Sequence edits to an antibody Fv against a bacterial FKBP-type peptidyl-prolyl isomerase

The target was an FKBP-type peptidyl-prolyl cis-trans isomerase from Bacteria, a family of enzymes that help proteins fold. No laboratory binding data stand behind this document: every structure and every effect described is a computed prediction. Residues are numbered sequentially along each chain, not by an antibody scheme.

Target sequence: MTTNPSGLQFEDTEVGTGLEAKAGQRVTVHYTGWLFKNGNKGKKFDSSKDRGDPFRFALGGGEVIRGWDEGVQGMKVGGTRMLVIPADMGYGARGAGGVIPPNATLLFEVELLSV
Starting design, an antibody Fv: VH: EVQLVQSGAEVKKPGASVKVSCKASGYNFYMGKIYWVRQAPGQGLEWIGEIAPIVGDGNFNEKFKSRATLTVDTSTSTAYLELSSLRSEDTAVYYCARDLYEPYWGQGTLVTVSS VL: DIQMTQSPSSLSASVGDRVTITCKASQNINSELAWFQQKPGKAPKGLIRSYSERYSGVPSRFSGSGSGTDFTLTISSLQPEDFATYYCQQLYSYYLTFGQGTKVEIK

Modelled complex:
Amino acid sequence: MTTNPSGLQFEDTEVGTGLEAKAGQRVTVHYTGWLFKNGNKGKKFDSSKDRGDPFRFALGGGEVIRGWDEGVQGMKVGGTRMLVIPADMGYGARGAGGVIPPNATLLFEVELLSV
Amino acid sequence: EVQLVQSGAEVKKPGASVKVSCKASGYNFYMGKIYWVRQAPGQGLEWIGEIAPIVGDGNFNEKFKSRATLTVDTSTSTAYLELSSLRSEDTAVYYCARDLYEPYWGQGTLVTVSS
Amino acid sequence: DIQMTQSPSSLSASVGDRVTITCKASQNINSELAWFQQKPGKAPKGLIRSYSERYSGVPSRFSGSGSGTDFTLTISSLQPEDFATYYCQQLYSYYLTFGQGTKVEIK
Repeated sequence: MTTNPSGLQFEDTEVGTGLEAKAGQRVTVHYTGWLFKNGNKGKKFDSSKDRGDPFRFALGGGEVIRGWDEGVQGMKVGGTRMLVIPADMGYGARGAGGVIPPNATLLFEVELLSV
Repeated sequence: EVQLVQSGAEVKKPGASVKVSCKASGYNFYMGKIYWVRQAPGQGLEWIGEIAPIVGDGNFNEKFKSRATLTVDTSTSTAYLELSSLRSEDTAVYYCARDLYEPYWGQGTLVTVSS
Repeated sequence: DIQMTQSPSSLSASVGDRVTITCKASQNINSELAWFQQKPGKAPKGLIRSYSERYSGVPSRFSGSGSGTDFTLTISSLQPEDFATYYCQQLYSYYLTFGQGTKVEIK
């Protein structure tokens, strides 16, 4: 995995052949998110695939967690990227309800569908 | 622009319930968090609880846990606070606010509980 | 829960004054502190997160400092639009709490 200065880690499991995602574009993805503890995939907490509804957002626009705004940039359409997101780029010290605990590291698999 | 628009003022009798809505626009509601705060006349801010749409769950101030229900409708980007068994001391302005991103607050909903 | 104690509860000041408001947490909150401004009849507005980072559009006369349990909001040169009530908030625990507020009034 590549580690950014922010602490975000990523690895392309499939490099796309289409257009590159850049800040300022509205992008469409499928994703699955898990808790990530001690280097291991933990409990799945969400997936757009379970809803059958791709997720669309303005990349770099503060519409998603910071780990996505940084981590999706540079993906190419048709690609799949794993993101390991430290808590300060995710849900922070407070987590989200009882499902995402305090200071949780997150693992996301993101598939870029369009830009 | 980001907006949180709340439902209108309510007048209730002791023992009734109230349901306040908070419709979000201008950002990714699903990936964010919404929390609820109330302010009794001439008083400070009191946190009620929070909900994260991505997990459909949240955290509560123990004071309200038995009487408060927080829900979301992701198809309409709307959060709801329902407070049951109302008492005169529940008279307050109820605010929703988004979390994780730059904070924005709804305009407030006055709930008056009187016999 | 984590108690947040502000001082003073109110103060009177003139335009151009330097104003200092303190917020003390009952335990270490790991710098997870925010400041809000509320004008009468209006919803609170965010000023500062992470004890010292201004939100977008917040004037530079607002600054935050502190560590551990003791935090300070400073307004370096009070402007007419700054007469309001100010709240601190801890975001460290699941269970958010606010300070009781500090009302800044015109002298």

The starting design was modelled with its heavy chain over most of the site. Heavy Tyr30 hydrogen-bonded to target Asp46 and lay against Arg51, while heavy Met31 packed on Ile65 and Trp68. Heavy Ile54 covered Phe45 and Asp46, and heavy Val55 met Ala96 and Val99. Heavy Glu50 and Asp99 formed salt bridges with target Arg94, which light Tyr94 and Leu96 also packed against. Each round below applied its edits to the best design so far, called the reference.

1. Round 1 combined heavy I54L with light L91M. Heavy Ile54 packed on target Phe45 and Asp46; light Leu91 only grazed Arg94. Predicted affinity was lower, and the reference stayed. Both new side chains kept the old contacts, and heavy Leu100 even gained packing on Ile65, so the contacts do not explain the loss.

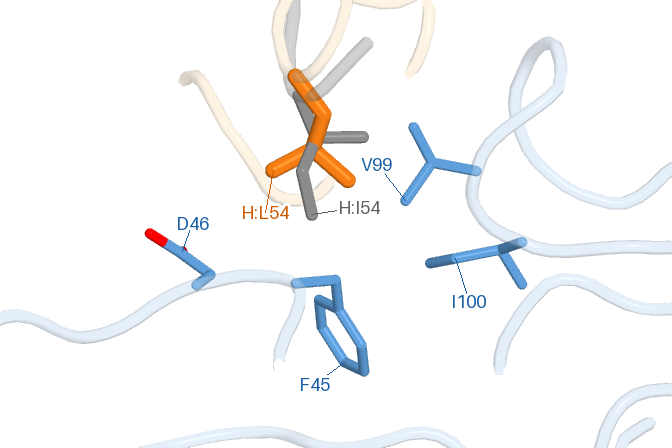
Close-up of heavy I54L, with the old side chain (gray) laid onto the new pose (orange) beside target Phe45, Asp46, Val99 and Ile100 (blue). Each close-up shows one of several predicted models, with close polar atoms joined by dashes; the text follows the consensus of the predictions, so the two can differ.

2. Round 2 paired heavy L100P with light Y94E. Heavy Leu100 had no steady contact with the target, whereas light Tyr94 packed on Arg94 and Pro102. Predicted binding was weaker, so the reference was kept. The model did not place the edited residues reliably. Proline's rigidity may have disturbed the heavy loop, but the two edits cannot be separated.

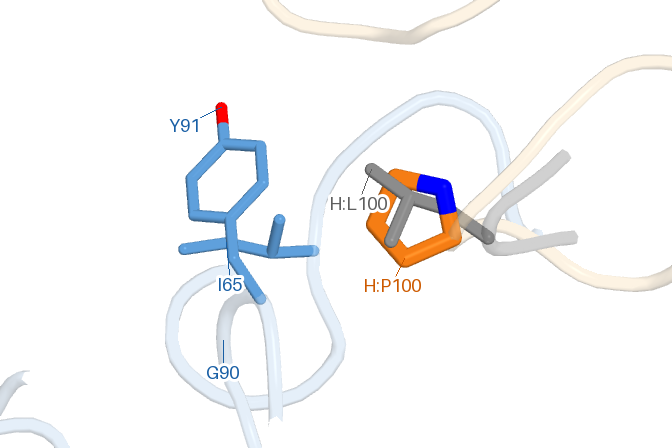
Close-up of heavy L100P near target Ile65, Gly90 and Tyr91.

3. Round 3 introduced heavy G58N and light L96G. Heavy Gly58 lightly touched target Gly97, and light Leu96 packed on Arg94. Predicted affinity was far lower; the reference did not change. No dependable contacts could be read for either new residue. Glycine has no side chain with which to replace leucine's cover over Arg94, a likely part of the loss, though heavy Asn58 may have contributed.

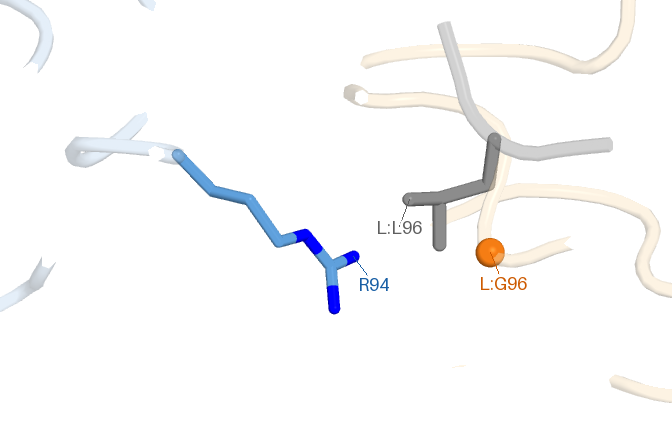
Close-up of light L96G near target Arg94.

4. Round 4 brought together heavy M31I, light Y92L and light Y94I. Heavy Met31 packed on target Ile65 and Trp68, and its backbone hydrogen-bonded to Tyr91. Light Tyr92 brushed Ala93 and Arg94, while light Tyr94 packed on Arg94 and Pro102. Predicted affinity was essentially unchanged, and the reference stayed in place. Heavy Ile31 added packing on Phe55 and Val64 but lost the backbone bond, and light Ile94 made only slight contact. Swapping one greasy side chain for another at heavy 31 probably preserved most of what mattered there.

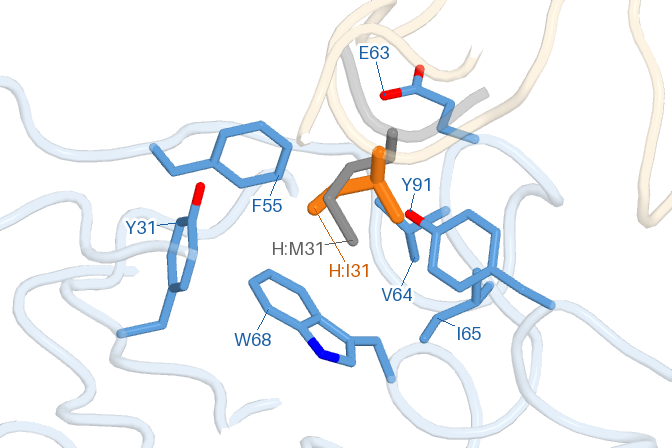
Close-up of heavy M31I near target Tyr31, Phe55, Glu63, Val64, Ile65, Trp68 and Tyr91.

5. Round 5 joined light R49S to light Y92D. Light Arg49 sat near target Arg66, a pairing of like charges, and light Tyr92 made slight contact with Ala93 and Arg94. Predicted binding was much weaker, leaving the reference as it was. The pose became too uncertain to interpret. On charge alone, both edits might have seemed favorable near these arginines, so the contacts offer no explanation.

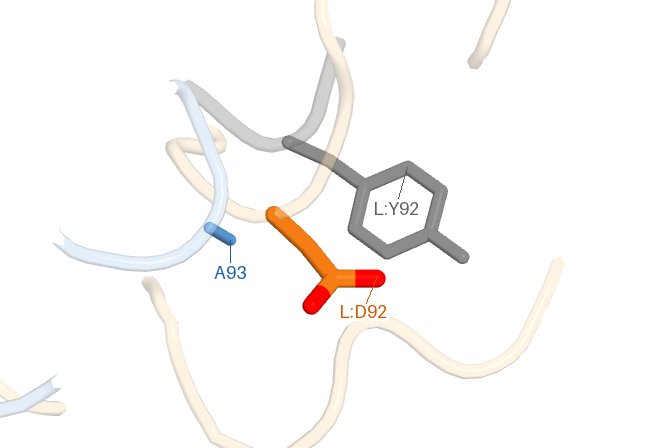
Close-up of light Y92D near target Ala93.

6. Round 6 made a single edit, heavy G32L, at a position with no steady target contact. Predicted affinity was higher, and this design became the reference. Heavy Leu32 packed on target Glu63 and Val64. Elsewhere, heavy Tyr30 gained packing on Phe55, and the side chains of heavy Asp57 and Asn59 hydrogen-bonded to the backbone of Gly98 and Arg94. Heavy Ala52 and light Tyr94 lost their packing on Ala96 and Arg94. The likely benefit was a new hydrophobic side chain where glycine had offered none.

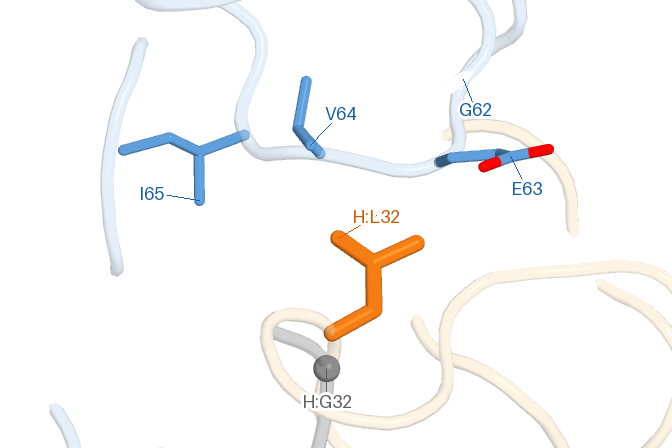
Close-up of heavy G32L near target Gly62, Glu63, Val64 and Ile65.

7. Round 7 tested heavy Y30K, V55I and L100G together. Heavy Tyr30 hydrogen-bonded to target Asp46 and Arg51 and packed on both and on Phe55. Heavy Val55 packed on Phe45, Val99 and Ile100; heavy Leu100 had no steady contact. Predicted affinity fell sharply, and the reference was retained. None of the new residues had a trustworthy placement. Lysine lacks tyrosine's aromatic ring and adds positive charge near Arg51, which may have hurt, but the three effects remain entangled.

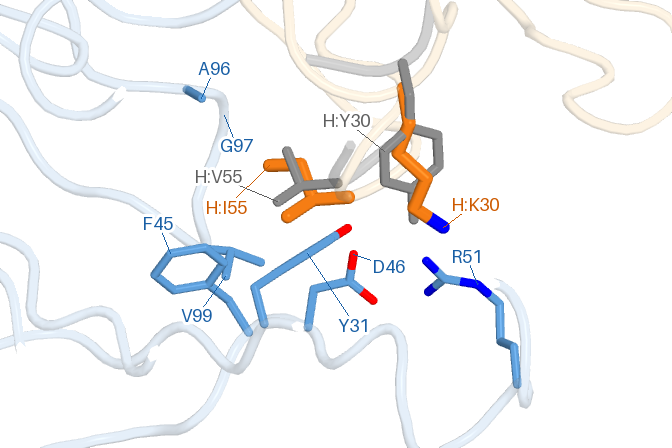
Close-up of heavy Y30K and heavy V55I near target Tyr31, Phe45, Asp46, Arg51, Ala96, Gly97 and Val99.

8. Round 8 coupled heavy A52N with light L96F. Heavy Ala52 just touched target Ala96, and light Leu96 packed on Arg94. Predicted binding was far weaker, and the reference stood. The modelled interface was no longer clear enough to show new contacts. Both replacements were larger than the originals, so crowding is a plausible cause, without showing which edit mattered more.

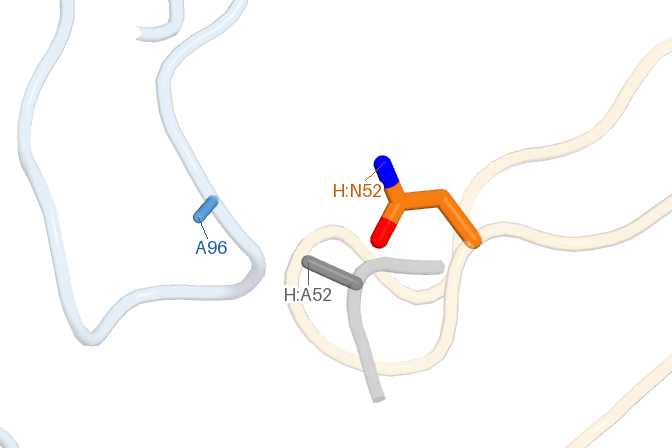
Close-up of heavy A52N near target Ala96.

9. Round 9 placed heavy L32A alongside heavy G58N. Heavy Leu32 packed on target Glu63 and Val64, and heavy Gly58 lightly touched Ala96 and Gly97. Predicted affinity was much lower, so the reference was unchanged. Neither new residue was placed with confidence. Alanine offers less hydrophobic surface than leucine, which may have contributed, but heavy Asn58 could equally be responsible.

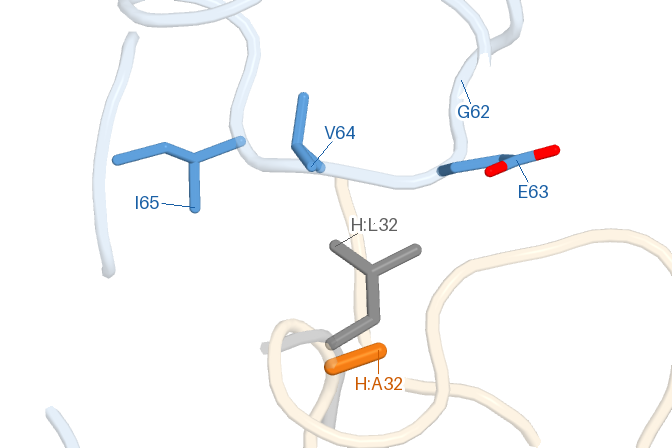
Close-up of heavy L32A near target Gly62, Glu63, Val64 and Ile65.

10. Round 10 combined heavy Y27I, D57H and Y101I. Heavy Tyr27 packed on target Glu63. Heavy Asp57 packed on Gly97, and its side chain hydrogen-bonded to the backbone of Gly98. Heavy Tyr101 packed on Arg66. Predicted binding was stronger, and the triple edit became the reference. Heavy Ile27 still packed on Glu63, heavy His57 packed on Gly97 and Val99, and heavy Ile101 moved to Gly62. Heavy Asp99 regained its salt bridge with Arg94, while heavy Asn59 lost its hydrogen bonds. That restored pairing of opposite charges may have helped; no single edit can be credited.

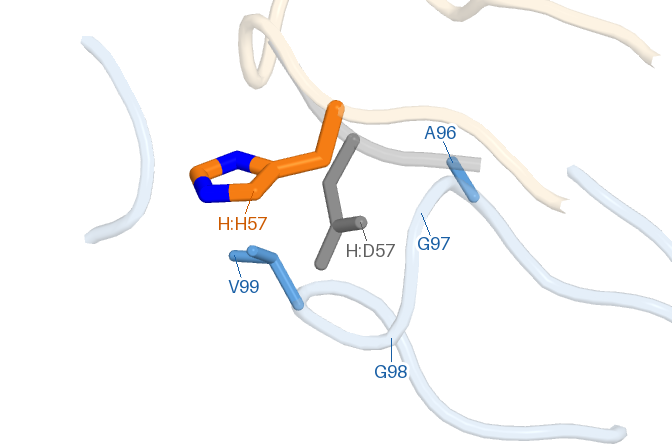
Close-up of heavy D57H near target Ala96, Gly97, Gly98 and Val99.

11. Round 11 put heavy I27V together with light Y94N. Heavy Ile27 packed on target Glu63; light Tyr94 packed on Arg94 and Pro102, and its backbone hydrogen-bonded to Arg94. Predicted affinity was far lower, and the reference held. The new contacts could not be resolved. Asparagine lacks tyrosine's broad aromatic surface, a possible reason, although the smaller heavy Val27 may also have played a part.

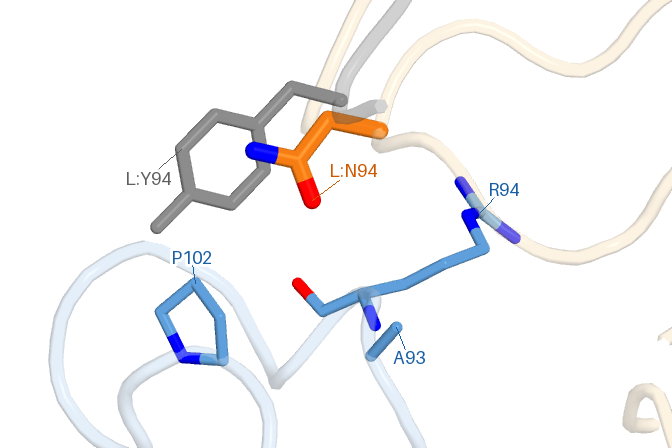
Close-up of light Y94N near target Ala93, Arg94 and Pro102.

12. Round 12 united heavy Y30R, heavy I54L and light R49Q. Heavy Tyr30 hydrogen-bonded to target Asp46 and Arg51 and packed on both and on Phe55. Heavy Ile54 packed on Phe45, Asp46 and Tyr91, while light Arg49 lay near the like-charged Arg66. Predicted binding was drastically weaker; the reference remained. No reliable arrangement emerged for the edited residues. Arginine at heavy 30 lost the aromatic ring and brought positive charge near Arg51, a likely but unisolated problem.

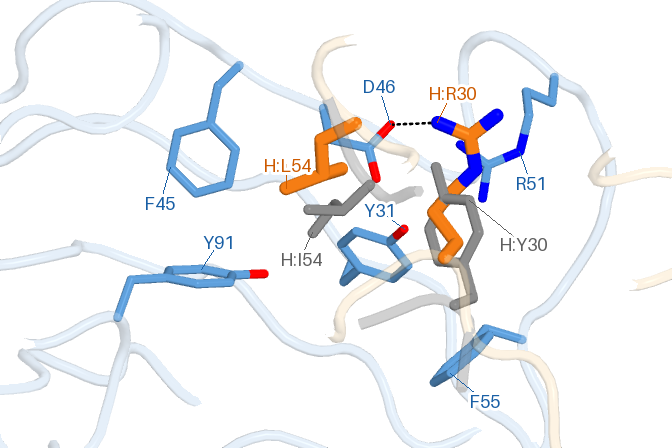
Close-up of heavy Y30R and heavy I54L near target Tyr31, Phe45, Asp46, Arg51, Phe55 and Tyr91.

13. Round 13 matched heavy H57E with light S93G. Heavy His57 packed on target Gly97 and Val99, and the backbone of light Ser93 hydrogen-bonded to Arg94. Predicted affinity was higher, making this pair the reference. The side chain of heavy Glu57 hydrogen-bonded to the backbone of Gly98 and kept packing on Val99, while light Gly93 preserved its backbone bond. The added polar contact from glutamate may explain the gain, though light S93G was not tested separately.

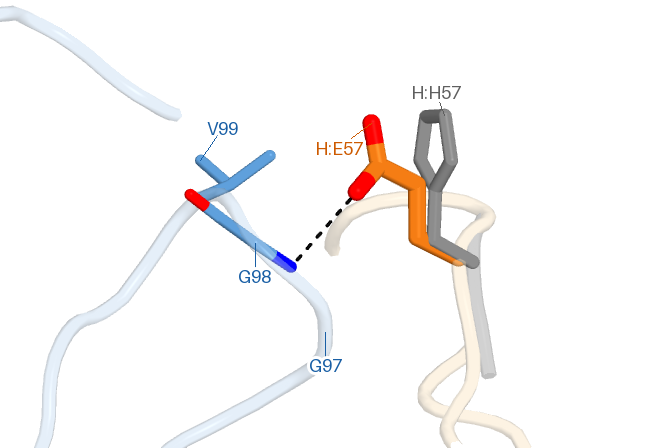
Close-up of heavy H57E near target Gly97, Gly98 and Val99.

14. Round 14 changed only light L96W. Light Leu96 packed on target Arg94. Predicted binding was far weaker, and the reference was not replaced. Light Trp96 still packed on Arg94, and heavy Trp47 and Glu50 gained packing there. However, heavy Ile54 lost Phe45, heavy Leu100 lost Tyr91 and heavy Ile101 lost Gly62. Tryptophan's bulk probably disturbed the fit beyond its own position.

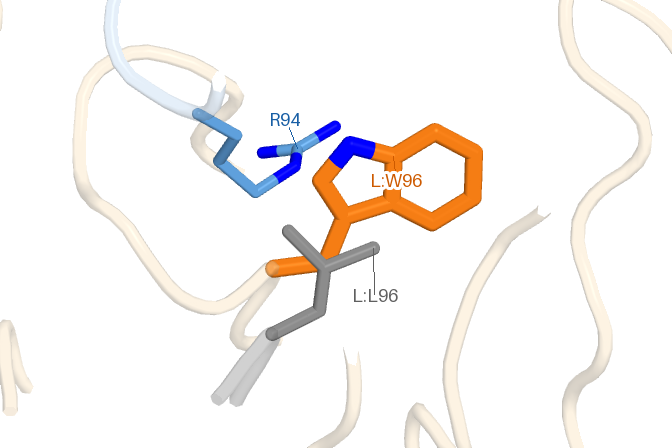
Close-up of light L96W near target Arg94.

15. Round 15 linked heavy I101Q with light E53T. Heavy Ile101 packed on target Gly62 and Arg66; light Glu53 had no steady contact. Predicted affinity was higher, and the reference moved to this design. The side chain of heavy Gln101 hydrogen-bonded to Asp69 and to the backbone of Val64 while still packing on Gly62. Light Thr53 remained without steady contact. Glutamine's polar side chain, able to form bonds that isoleucine's cannot, is the likelier source of the gain, but the pair was not separated.

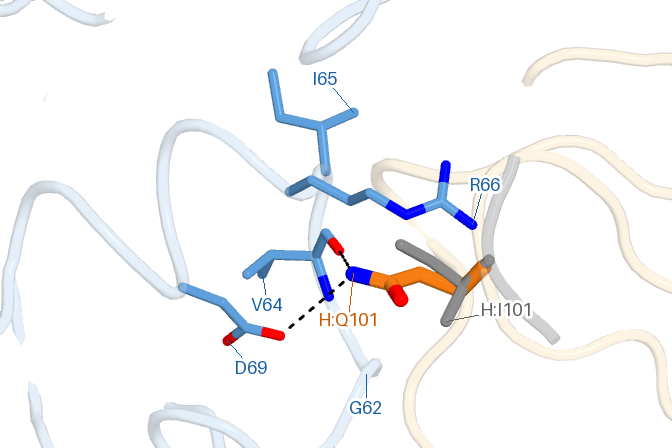
Close-up of heavy I101Q near target Gly62, Val64, Ile65, Arg66 and Asp69.

16. Round 16 made one edit, heavy V55I. Heavy Val55 packed on target Phe45, Ala96, Val99 and Ile100. Predicted affinity was far lower, and the reference was kept. Heavy Ile55 retained every contact except Phe45, but heavy Ile54 and Leu100 both lost their packing on Tyr91. Isoleucine is slightly larger than valine, so a tight fit at this spot is the probable reason.

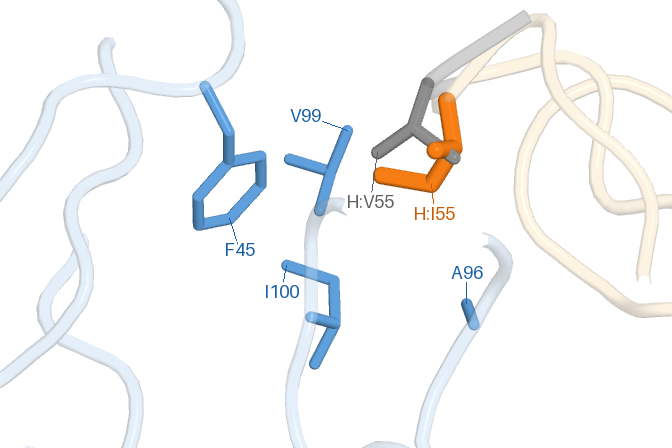
Close-up of heavy V55I near target Phe45, Ala96, Val99 and Ile100.

The best design overall was therefore the one from round 15, with a predicted affinity far higher than that of the starting design. It carried heavy Y27I, G32L, D57E and Y101Q, and light E53T and S93G.

Final design: VH: EVQLVQSGAEVKKPGASVKVSCKASGINFYMLKIYWVRQAPGQGLEWIGEIAPIVGEGNFNEKFKSRATLTVDTSTSTAYLELSSLRSEDTAVYYCARDLQEPYWGQGTLVTVSS VL: DIQMTQSPSSLSASVGDRVTITCKASQNINSELAWFQQKPGKAPKGLIRSYSTRYSGVPSRFSGSGSGTDFTLTISSLQPEDFATYYCQQLYGYYLTFGQGTKVEIK

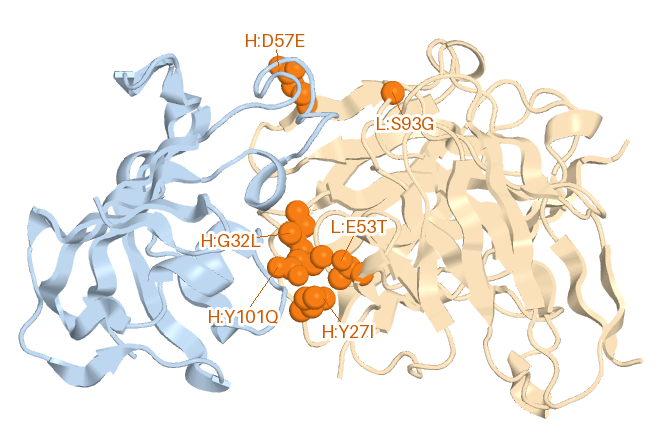
The whole final complex, with the target pale blue, the binder pale orange and the side chains that differ from the start shown as orange spheres.

What this target wants from a binder

The predictions favored a heavy chain that carries most of the interface. At heavy 30, tyrosine served target Asp46, Arg51 and Phe55; lysine and arginine both accompanied large losses, always with other edits. Heavy 32 favored leucine against Glu63 and Val64, the clearest gain from a single edit. Heavy 31 tolerated either methionine or isoleucine.

Size mattered at heavy 55, where valine suited Phe45, Ala96, Val99 and Ile100, and isoleucine alone was costly. Isoleucine remained the better choice at heavy 54, although leucine was tried only in combinations. Polar side chains appeared useful at heavy 57, where glutamate reached the backbone of Gly98, and at heavy 101, where glutamine reached Val64 and Asp69. Both came with partner edits, so some doubt remains.

Around target Arg94, heavy Glu50 supplied the opposite charge and was never edited. Light Leu96 favored keeping: tryptophan alone was far worse, and glycine and phenylalanine failed in combinations. Light Tyr94 was also best left alone, since isoleucine brought no gain and glutamate and asparagine accompanied losses. Asparagine at heavy 58 appeared in two sharp declines and is best avoided, though never tested alone. Removing light Arg49 did not help either time, despite its like charge near Arg66.